# Substitutions in a nanobody against a head-tail adaptor protein

The starting design is a nanobody that sits against a loop and neighboring strands of the head-tail adaptor protein from an Alphaproteobacteria bacterium. All structures and binding outcomes here are predicted rather than measured.

Target: MTAFSRSVDSLFAKLGVAATFQPRIGMNRAVTLIPKRPDEIIGLRQSDISSEVTLFDLRINEVADPKADDVVIYQGEEYRIIGEPRRDIHRLIWTVEAVKR

Starting nanobody: QVQLVESGGGLVQAGDSLRLSCAASGLTFSNYDMGWFRQAPGREREFVASINGSGSSAYGTDSVKGRFAISRDNAKNTMYLQMNSLKPEDTAVYYCAALDSSSSSHEPDYWGQGTQVTVSS

Predicted starting complex, target first:
């Protein structure tokens, strides 16, 4: 286990929130995610309309291959993943963009 | 050799209940998250419900919440689906599926052969 792996474990233990990952094909399973506000990401586009873009950090050891149209169920609401999920340089975290359904 | 064998399907009327069973062999049952899927004629197989290895956490899709309850008995290597208030839309072949609890994949490792549930109006 690397120092980066332990740092990610600690981050998710402190900031993680229970959610459900619903793949388009496959089994729904419980995950721990970190929700992020769009303005916390460098290069983020502004939105001034009622539609919401939410960012979630997911653990790679819980979700190996998230894809567009997979669903995150967070706080009782369904969020559909859009675009291409981004992996961190250490291959420990997926960052996904999602919109409320 | 891993085997998942479903039973308990049949023909019933709308509003009836059925209990499906999935008997598992050839695996350490408590190491597997278990799930139910269903496939209606002409449709893609769809997820219905899942339960983690210990049975402490379960999930069912919105279409079945409040009507179906998934459970497991690890001493008997058996998973169950209690289906109440059945509707014609629930007509399908129901499949048992198993996925290693430690896996980061969400695609099941093993599938049963299925049991037919038919709900007439």
């Amino acid at each position: 286990m690397t120092a980066f792996s332990r740092s990610v474990d600690s981050l998710f233990a402190k900031l993680g929130v229970a959610a459900t990952f619903q793949p388009r094909i496959g089994m729904n399973r419980a995950v721990t995610l970190i929700p992020k506000r769009p303005d916390e990401i460098i290069g983020l586009r502004q939105s001034d309309i009622s539609s919401e873009v939410t960012l979630f950090d997911l653990r790679i050891n819980e979700v190996a291959d998230p894809k567009a149209d997979d669903v995150v169920i967070y706080q009782g609401e369904e969020y559909r993943i859009i675009g291409e999920p981004r992996r961190d340089i250490h291959r420990l975290i997926w960052t996904v963009e999602a919109v409320k359904r | 050799q891993v085997q998942l064998v479903e039973s308990g399907g049949g023909l019933v009327q709308a509003g009836d209940s059925l209990r499906l069973s999935c008997a598992a062999s050839g695996l350490t049952f408590s190491n597997y998250d278990m799930g139910w899927f269903r496939q209606a004629p002409g449709r893609e197989r769809e997820f219905v419900a899942s339960i983690n290895g210990s049975g402490s956490s379960a999930y069912g899709t919105d279409s079945v919440k409040g009507r179906f309850a998934i459970s497991r008995d690890n001493a008997k290597n058996t998973m169950y689906l209690q289906m109440n208030s059945l509707k014609p839309e629930d007509t399908a072949v129901y499949y048992c599926a198993a996925l290693d609890s430690s896996s980061s994949s969400h695609e099941p490792d093993y599938w049963g052969q299925g049991t037919q549930v038919t709900v007439s109006s």

Numbering runs sequentially along each chain, not by an antibody scheme. Target Met27 lies among binder Phe37, Phe47, Ser50, Leu99 and His106. Target Arg29 forms a salt bridge with binder Asp33 and hydrogen bonds with the CDR3 backbone. Each mutant is built on the parent sequence, meaning the best nanobody so far, and replaces it only by ranking higher.

## Tyr59Asp, Ser105Leu and His106Phe

Tyr59 in CDR2 rests against target Thr20, Asn28 and Ile73. In CDR3, Ser105 hydrogen-bonds to target Arg29, and His106 contacts target Phe21, Pro23, Met27, Arg29 and Val63. Upon substitution, the complex is predicted to form far less readily. No reliable pose emerges; replacing an aromatic contact with a charge may contribute.

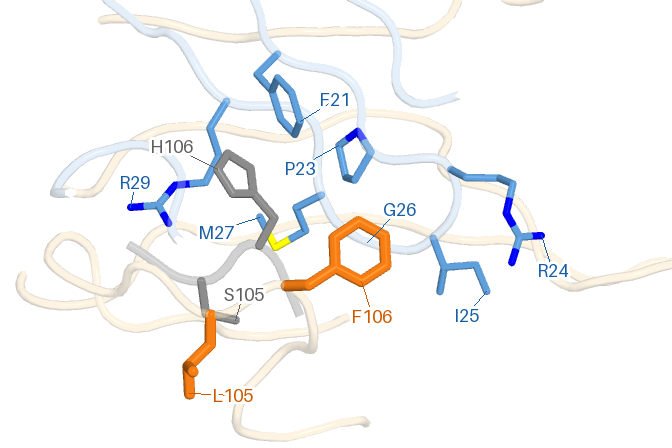
His106Phe and Ser105Leu are overlaid on the parent pose near target Phe21, Met27 and Arg29, with old side chains gray, new ones orange and target residues blue. Here and below, any dashes link polar atoms that lie close in one sampled model; some don't hold up in repeat predictions, and the text doesn't count them.

## Ser101Asp, Ser104His and Ser105Thr

The backbones of Ser101 and Ser105 hold target Arg29, while Ser104 meets target Asn61, Glu62 and Ala64. Relative to the parent sequence, this mutant is expected to bind far worse. Histidine may crowd its site, but the three effects cannot be separated.

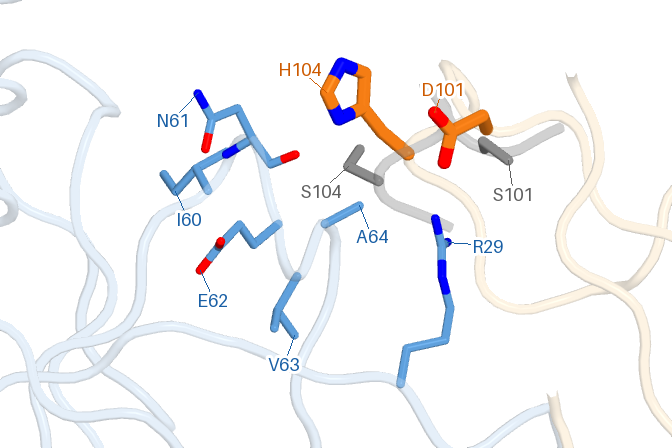
Ser104His and Ser101Asp are overlaid on the parent pose near target Arg29 and Asn61.

## Asp33Ala, Ser104Arg and His106Asn

Asp33 in CDR1 pairs with target Arg29, Ser104 borders target Ala64, and His106 lies against target Phe21. The computed verdict is destabilizing for binding. The pose becomes uncertain, plausibly because a salt bridge and a ring are lost together.

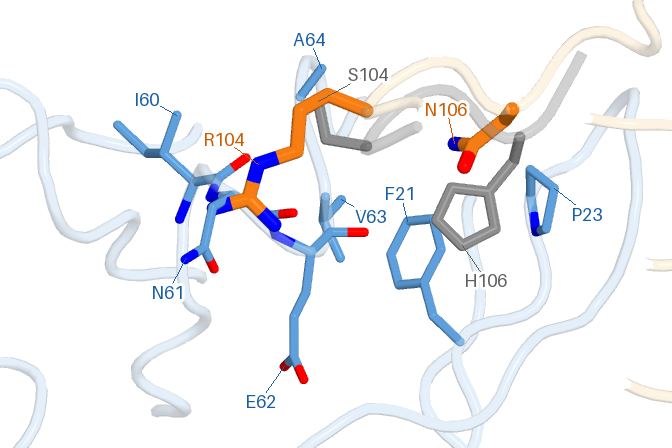
His106Asn and Ser104Arg are overlaid on the parent pose near target Phe21 and Ala64.

## Ser50Lys, Tyr59Arg and Leu99Phe

Ser50 in CDR2 and Leu99 in CDR3 flank target Met27, while Tyr59 covers target Asn28. With these substitutions applied, predicted binding is greatly reduced. Added bulk and positive charge probably suit the surroundings of target Met27 and Arg29 poorly.

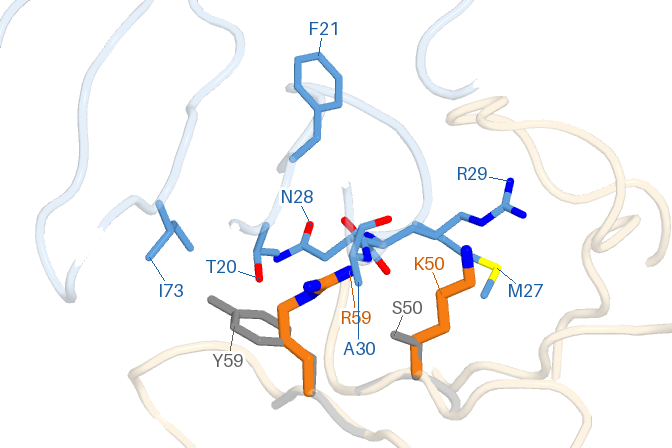
Tyr59Arg and Ser50Lys are overlaid on the parent pose near target Met27 and Asn28.

## Asp100Gln

Asp100 in CDR3 only grazes target Arg29. With Asp100Gln, the nanobody ranks above the parent sequence as a predicted binder, and the substitution is carried forward. Glutamine makes the same marginal contact, so the contacts do not explain the gain.

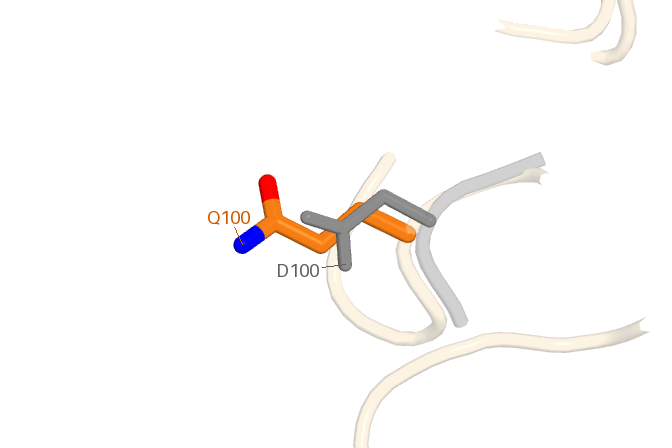
Asp100Gln is shown, with no target residue close enough to draw.

## Ser50Ala, Ser57Asp and Pro108Val

Ser50 hydrogen-bonds to the backbone of target Asn28, Ser57 in CDR2 brushes target Ala30, and Pro108 in CDR3 leans on target Met27. Upon substitution, the modelled complex forms far less readily. Losing the hydroxyl at 50 or the proline's rigidity could be responsible.

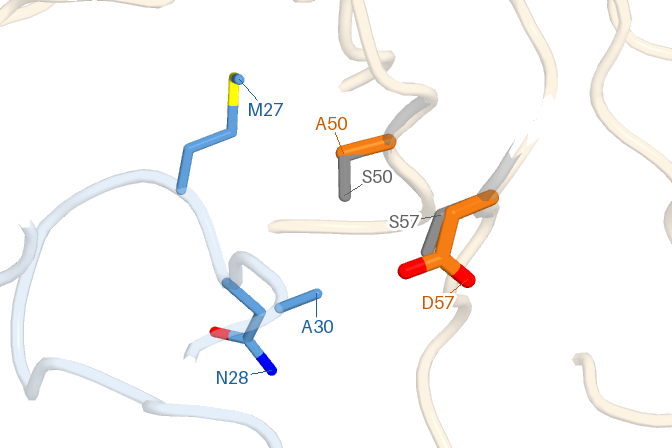
Ser50Ala and Ser57Asp are overlaid on the parent pose near target Asn28 and Ala30.

## Asp33His

Asp33 supplies the salt bridge to target Arg29. Relative to the parent sequence, Asp33His is predicted to bind far worse. It finds no dependable pose, suggesting that a mostly neutral ring cannot stand in for the carboxylate.

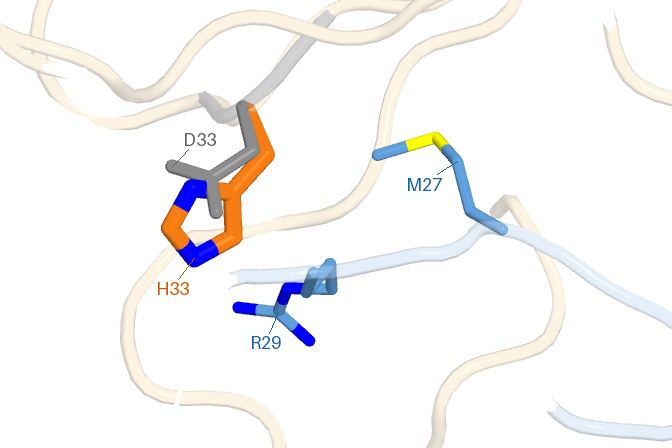
Asp33His is overlaid on the parent pose near target Met27 and Arg29.

## Leu99Ile, His106Asp and Pro108Ala

Leu99 and Pro108 press against target Met27, and His106 hydrogen-bonds to its backbone. The computed verdict is strongly destabilizing for binding. The changes may loosen this packing while placing a charge beside nonpolar target Phe21 and Pro23.

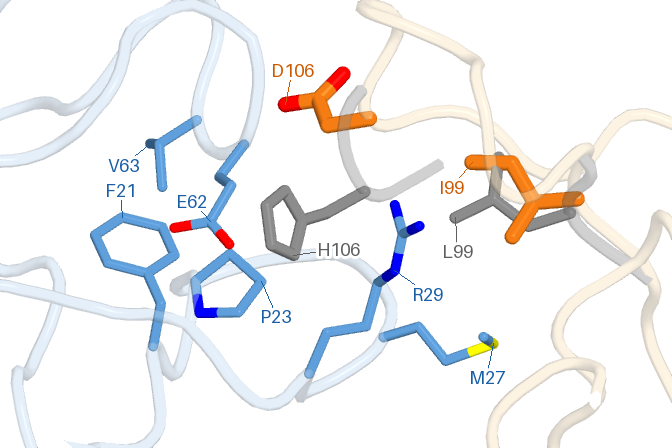
His106Asp and Leu99Ile are overlaid on the parent pose near target Phe21 and Met27.

## Leu99Ala

Leu99 touches both Met27 and Arg29 of the target. With Leu99Ala applied, expected binding is sharply reduced. Alanine is probably too short to fill the space against these two side chains.

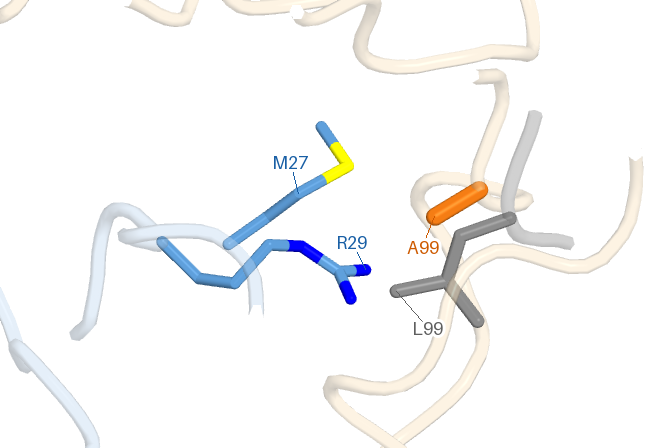
Leu99Ala is shown beside target Met27 and Arg29.

## Gly35Phe, Ser101Lys and Ser103Gly

Gly35 in CDR1 just reaches target Met27, while the backbones of Ser101 and Ser103 engage target Arg29. This mutant ranks far below the parent sequence as a predicted binder. Crowding by phenylalanine, repulsion from lysine and flexibility from glycine are all possible causes.

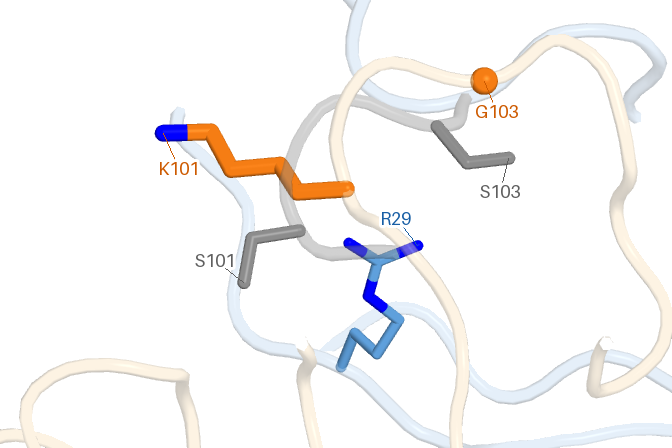
Ser101Lys and Ser103Gly are overlaid on the parent pose near target Arg29.

## Ser57Trp, Leu99Ile and Glu107Asp

Ser57 skims target Ala30, Glu107 in CDR3 skims target Ile25, and Leu99 contacts target Met27 and Arg29. Upon substitution, the complex is predicted to form far less readily. Isoleucine's branching may fit poorly at the sensitive position 99, though no substitution is isolated here.

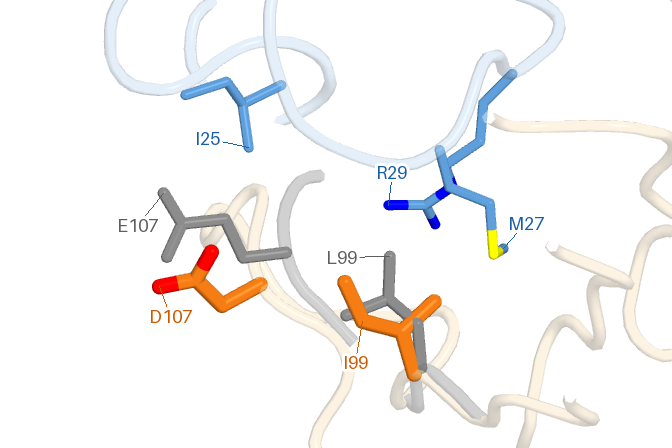
Leu99Ile and Glu107Asp are overlaid on the parent pose near target Ile25 and Met27.

## Ser50Thr, Ser103Gly and Ser104Thr

These serines hydrogen-bond to target Asn28, Arg29 and Ala64, respectively, the last two through their backbones. Relative to the parent sequence, the mutant is expected to bind far worse. Extra methyl groups or a looser loop might disturb those bonds.

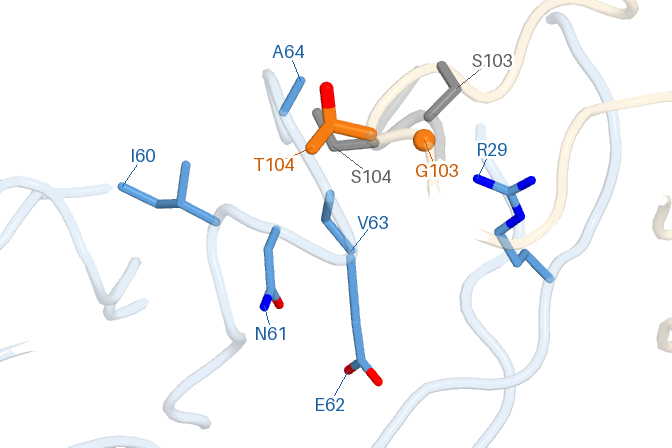
Ser104Thr and Ser103Gly are shown near target Arg29 and Ala64.

## Leu99Tyr

Leu99 offers an aliphatic surface to target Met27 and Arg29. The computed verdict on tyrosine is strongly destabilizing for binding. Since alanine also fares badly, the site appears to need something of leucine's size and shape.

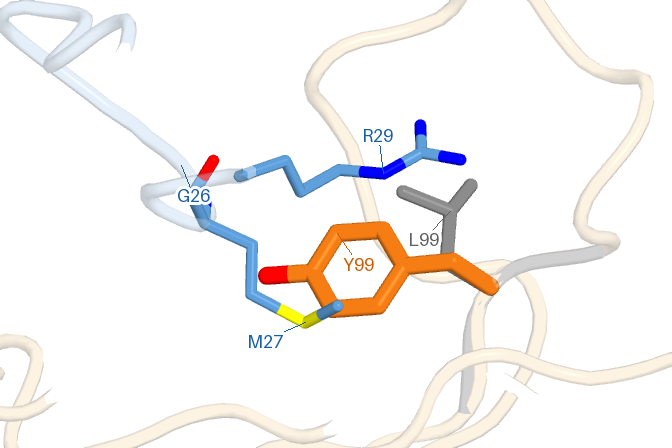
Leu99Tyr is overlaid on the parent pose near target Met27 and Arg29.

## Met34Leu, Ser104Ala and Ser105Asn

Met34 in CDR1 scarcely contacts target Met27, Ser104 meets target Asn61, Glu62 and Ala64, and Ser105 hydrogen-bonds to target Arg29. With these substitutions applied, predicted binding is enhanced, and all three are carried forward.

Ala104 and Asn105 keep their backbone hydrogen bonds, and Leu34 stays peripheral. Ala104 also reaches target Val63, while binder Glu107 settles against target Ile25. Closer CDR3 packing may explain the gain, although no single substitution can take the credit.

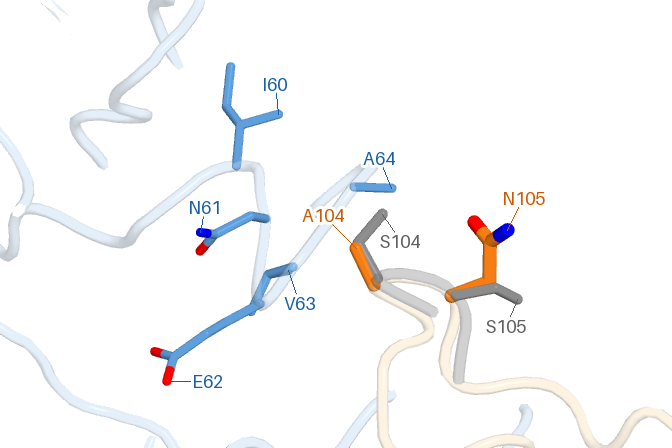
Ser104Ala and Ser105Asn are shown near target Asn61, Val63 and Ala64.

## His106Tyr

His106 now contacts target Phe21, Pro23 and Arg29 and hydrogen-bonds to the backbones of target Met27 and Glu62. With His106Tyr, the nanobody ranks alongside the parent sequence as a predicted binder, so histidine stays. Tyrosine retains target Phe21, Pro23 and Met27 but trades Arg29 and Glu62 for Gly26, Val63 and the Asp65 backbone, apparently an even exchange.

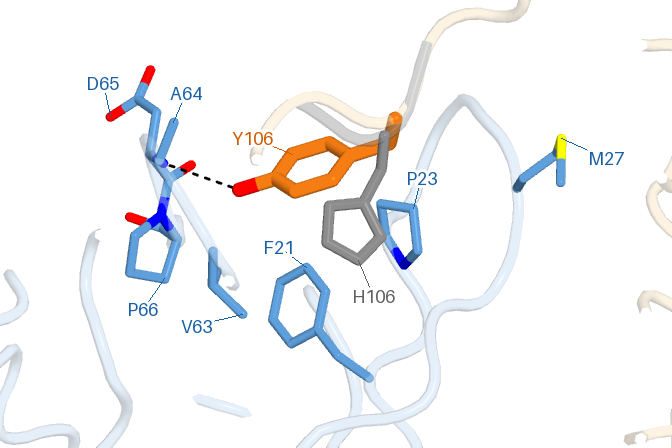
His106Tyr is shown near target Phe21, Pro23 and Asp65.

## Ser57Trp

Ser57 makes only glancing contact with target Ala30. Upon Ser57Trp, the modelled complex forms far more readily, and the substitution is carried forward. Tryptophan spreads over target Thr20, Asn28, Arg29 and Ala30, probably burying surface that serine cannot reach. The earlier loss with Trp57 therefore likely reflects Leu99Ile or Glu107Asp, although the parent sequence also differs.

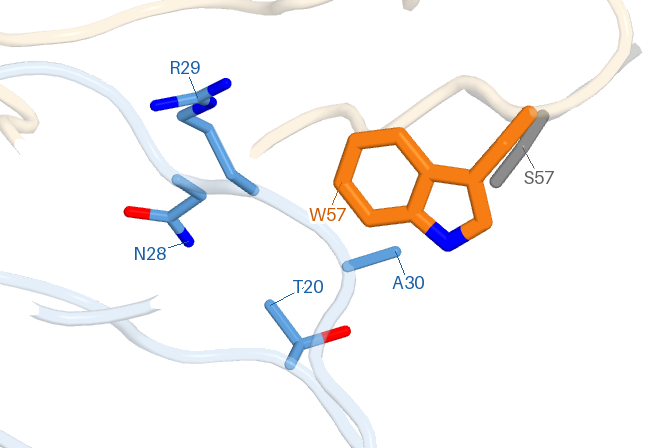
Ser57Trp is shown beside target Thr20, Asn28, Arg29 and Ala30.

## Leu34Gly, Gly35Val and Ser102Ile

Leu34 and Gly35 lie at the fringe of target Met27, and Ser102 in CDR3 brushes target Asn61. Relative to the parent sequence, this mutant is predicted to bind far worse. Such light contacts explain little, but position 34 usually faces the nanobody core, which glycine may weaken.

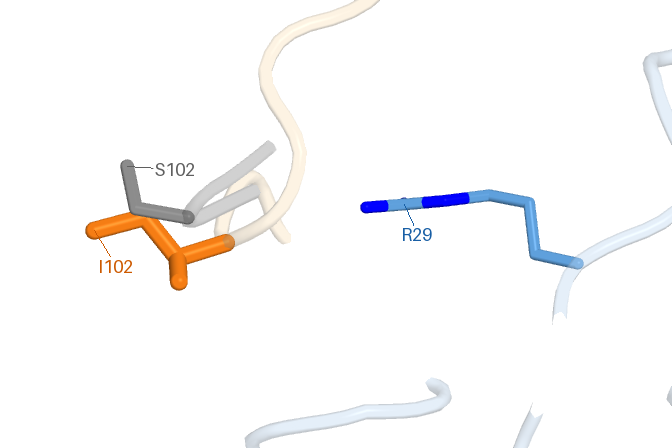
Ser102Ile is overlaid on the parent pose near target Arg29.

## Pro108Thr

Pro108 rests against target Met27. The computed verdict on threonine is strongly destabilizing for binding. No convincing pose remains, perhaps because proline both supplies a nonpolar contact and holds CDR3 in shape.

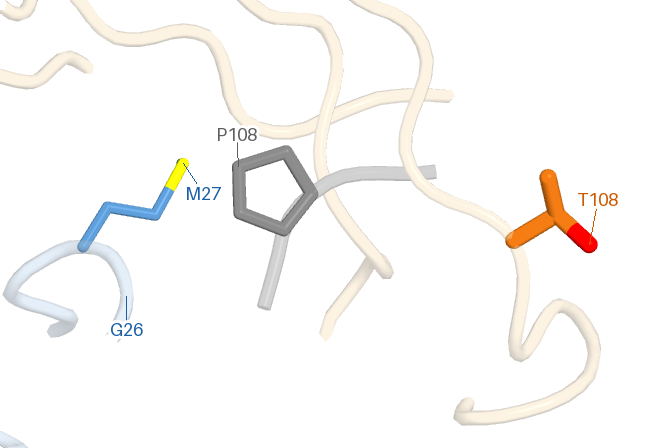
Pro108Thr is overlaid on the parent pose near target Gly26 and Met27.

## Asn105Asp

Asn105 hydrogen-bonds to target Arg29 through its backbone. With Asn105Asp applied, predicted binding is maintained, and the parent sequence stays. The bond persists, presumably because it does not involve the side chain.

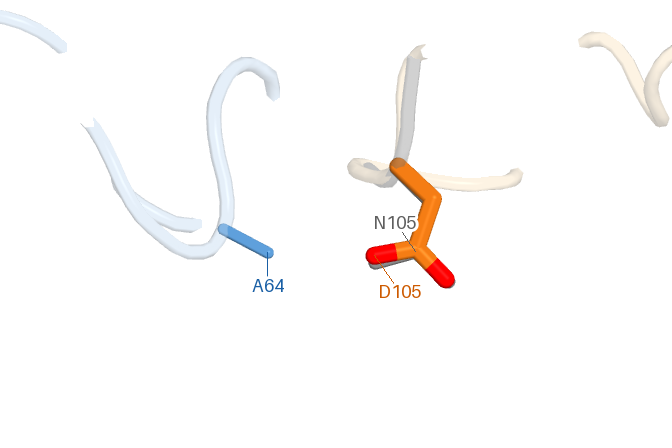
Asn105Asp is shown near target Ala64.

## What this target wants from a binder

The best design combines Met34Leu, Ser57Trp, Asp100Gln, Ser104Ala and Ser105Asn. It ranks far above the start, with a confidently predicted interface.

Final nanobody: QVQLVESGGGLVQAGDSLRLSCAASGLTFSNYDLGWFRQAPGREREFVASINGSGSWAYGTDSVKGRFAISRDNAKNTMYLQMNSLKPEDTAVYYCAALQSSSANHEPDYWGQGTQVTVSS

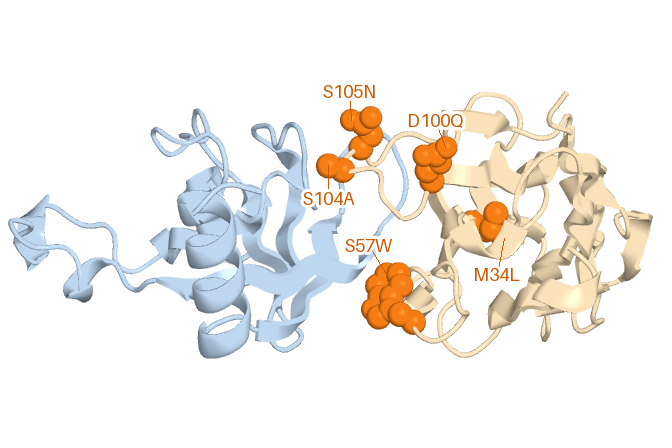
The final complex shows the target in pale blue, the binder in pale orange and the changed side chains as orange spheres.

The predictions favor enclosing target Met27 with nonpolar binder residues: Phe37, Phe47, Leu99 and Pro108. For target Arg29, they favor binder Asp33 and a CDR3 that presents its backbone at 101, 103 and 105. Elsewhere on the binder, tryptophan at 57 broadens the interface beside Tyr59, and glutamine is preferred to aspartate at 100 for unclear reasons. Position 106 accepts histidine or tyrosine, both rings that can hydrogen-bond, while 104 accommodates a small residue and 105 takes asparagine or aspartate.

The predictions argue against losing the charge at 33, shrinking or enlarging Leu99, or exchanging Pro108 for threonine. Bulk at 35, 50 or 104 and charge at 59 also look unfavorable, but that evidence comes only from combined substitutions.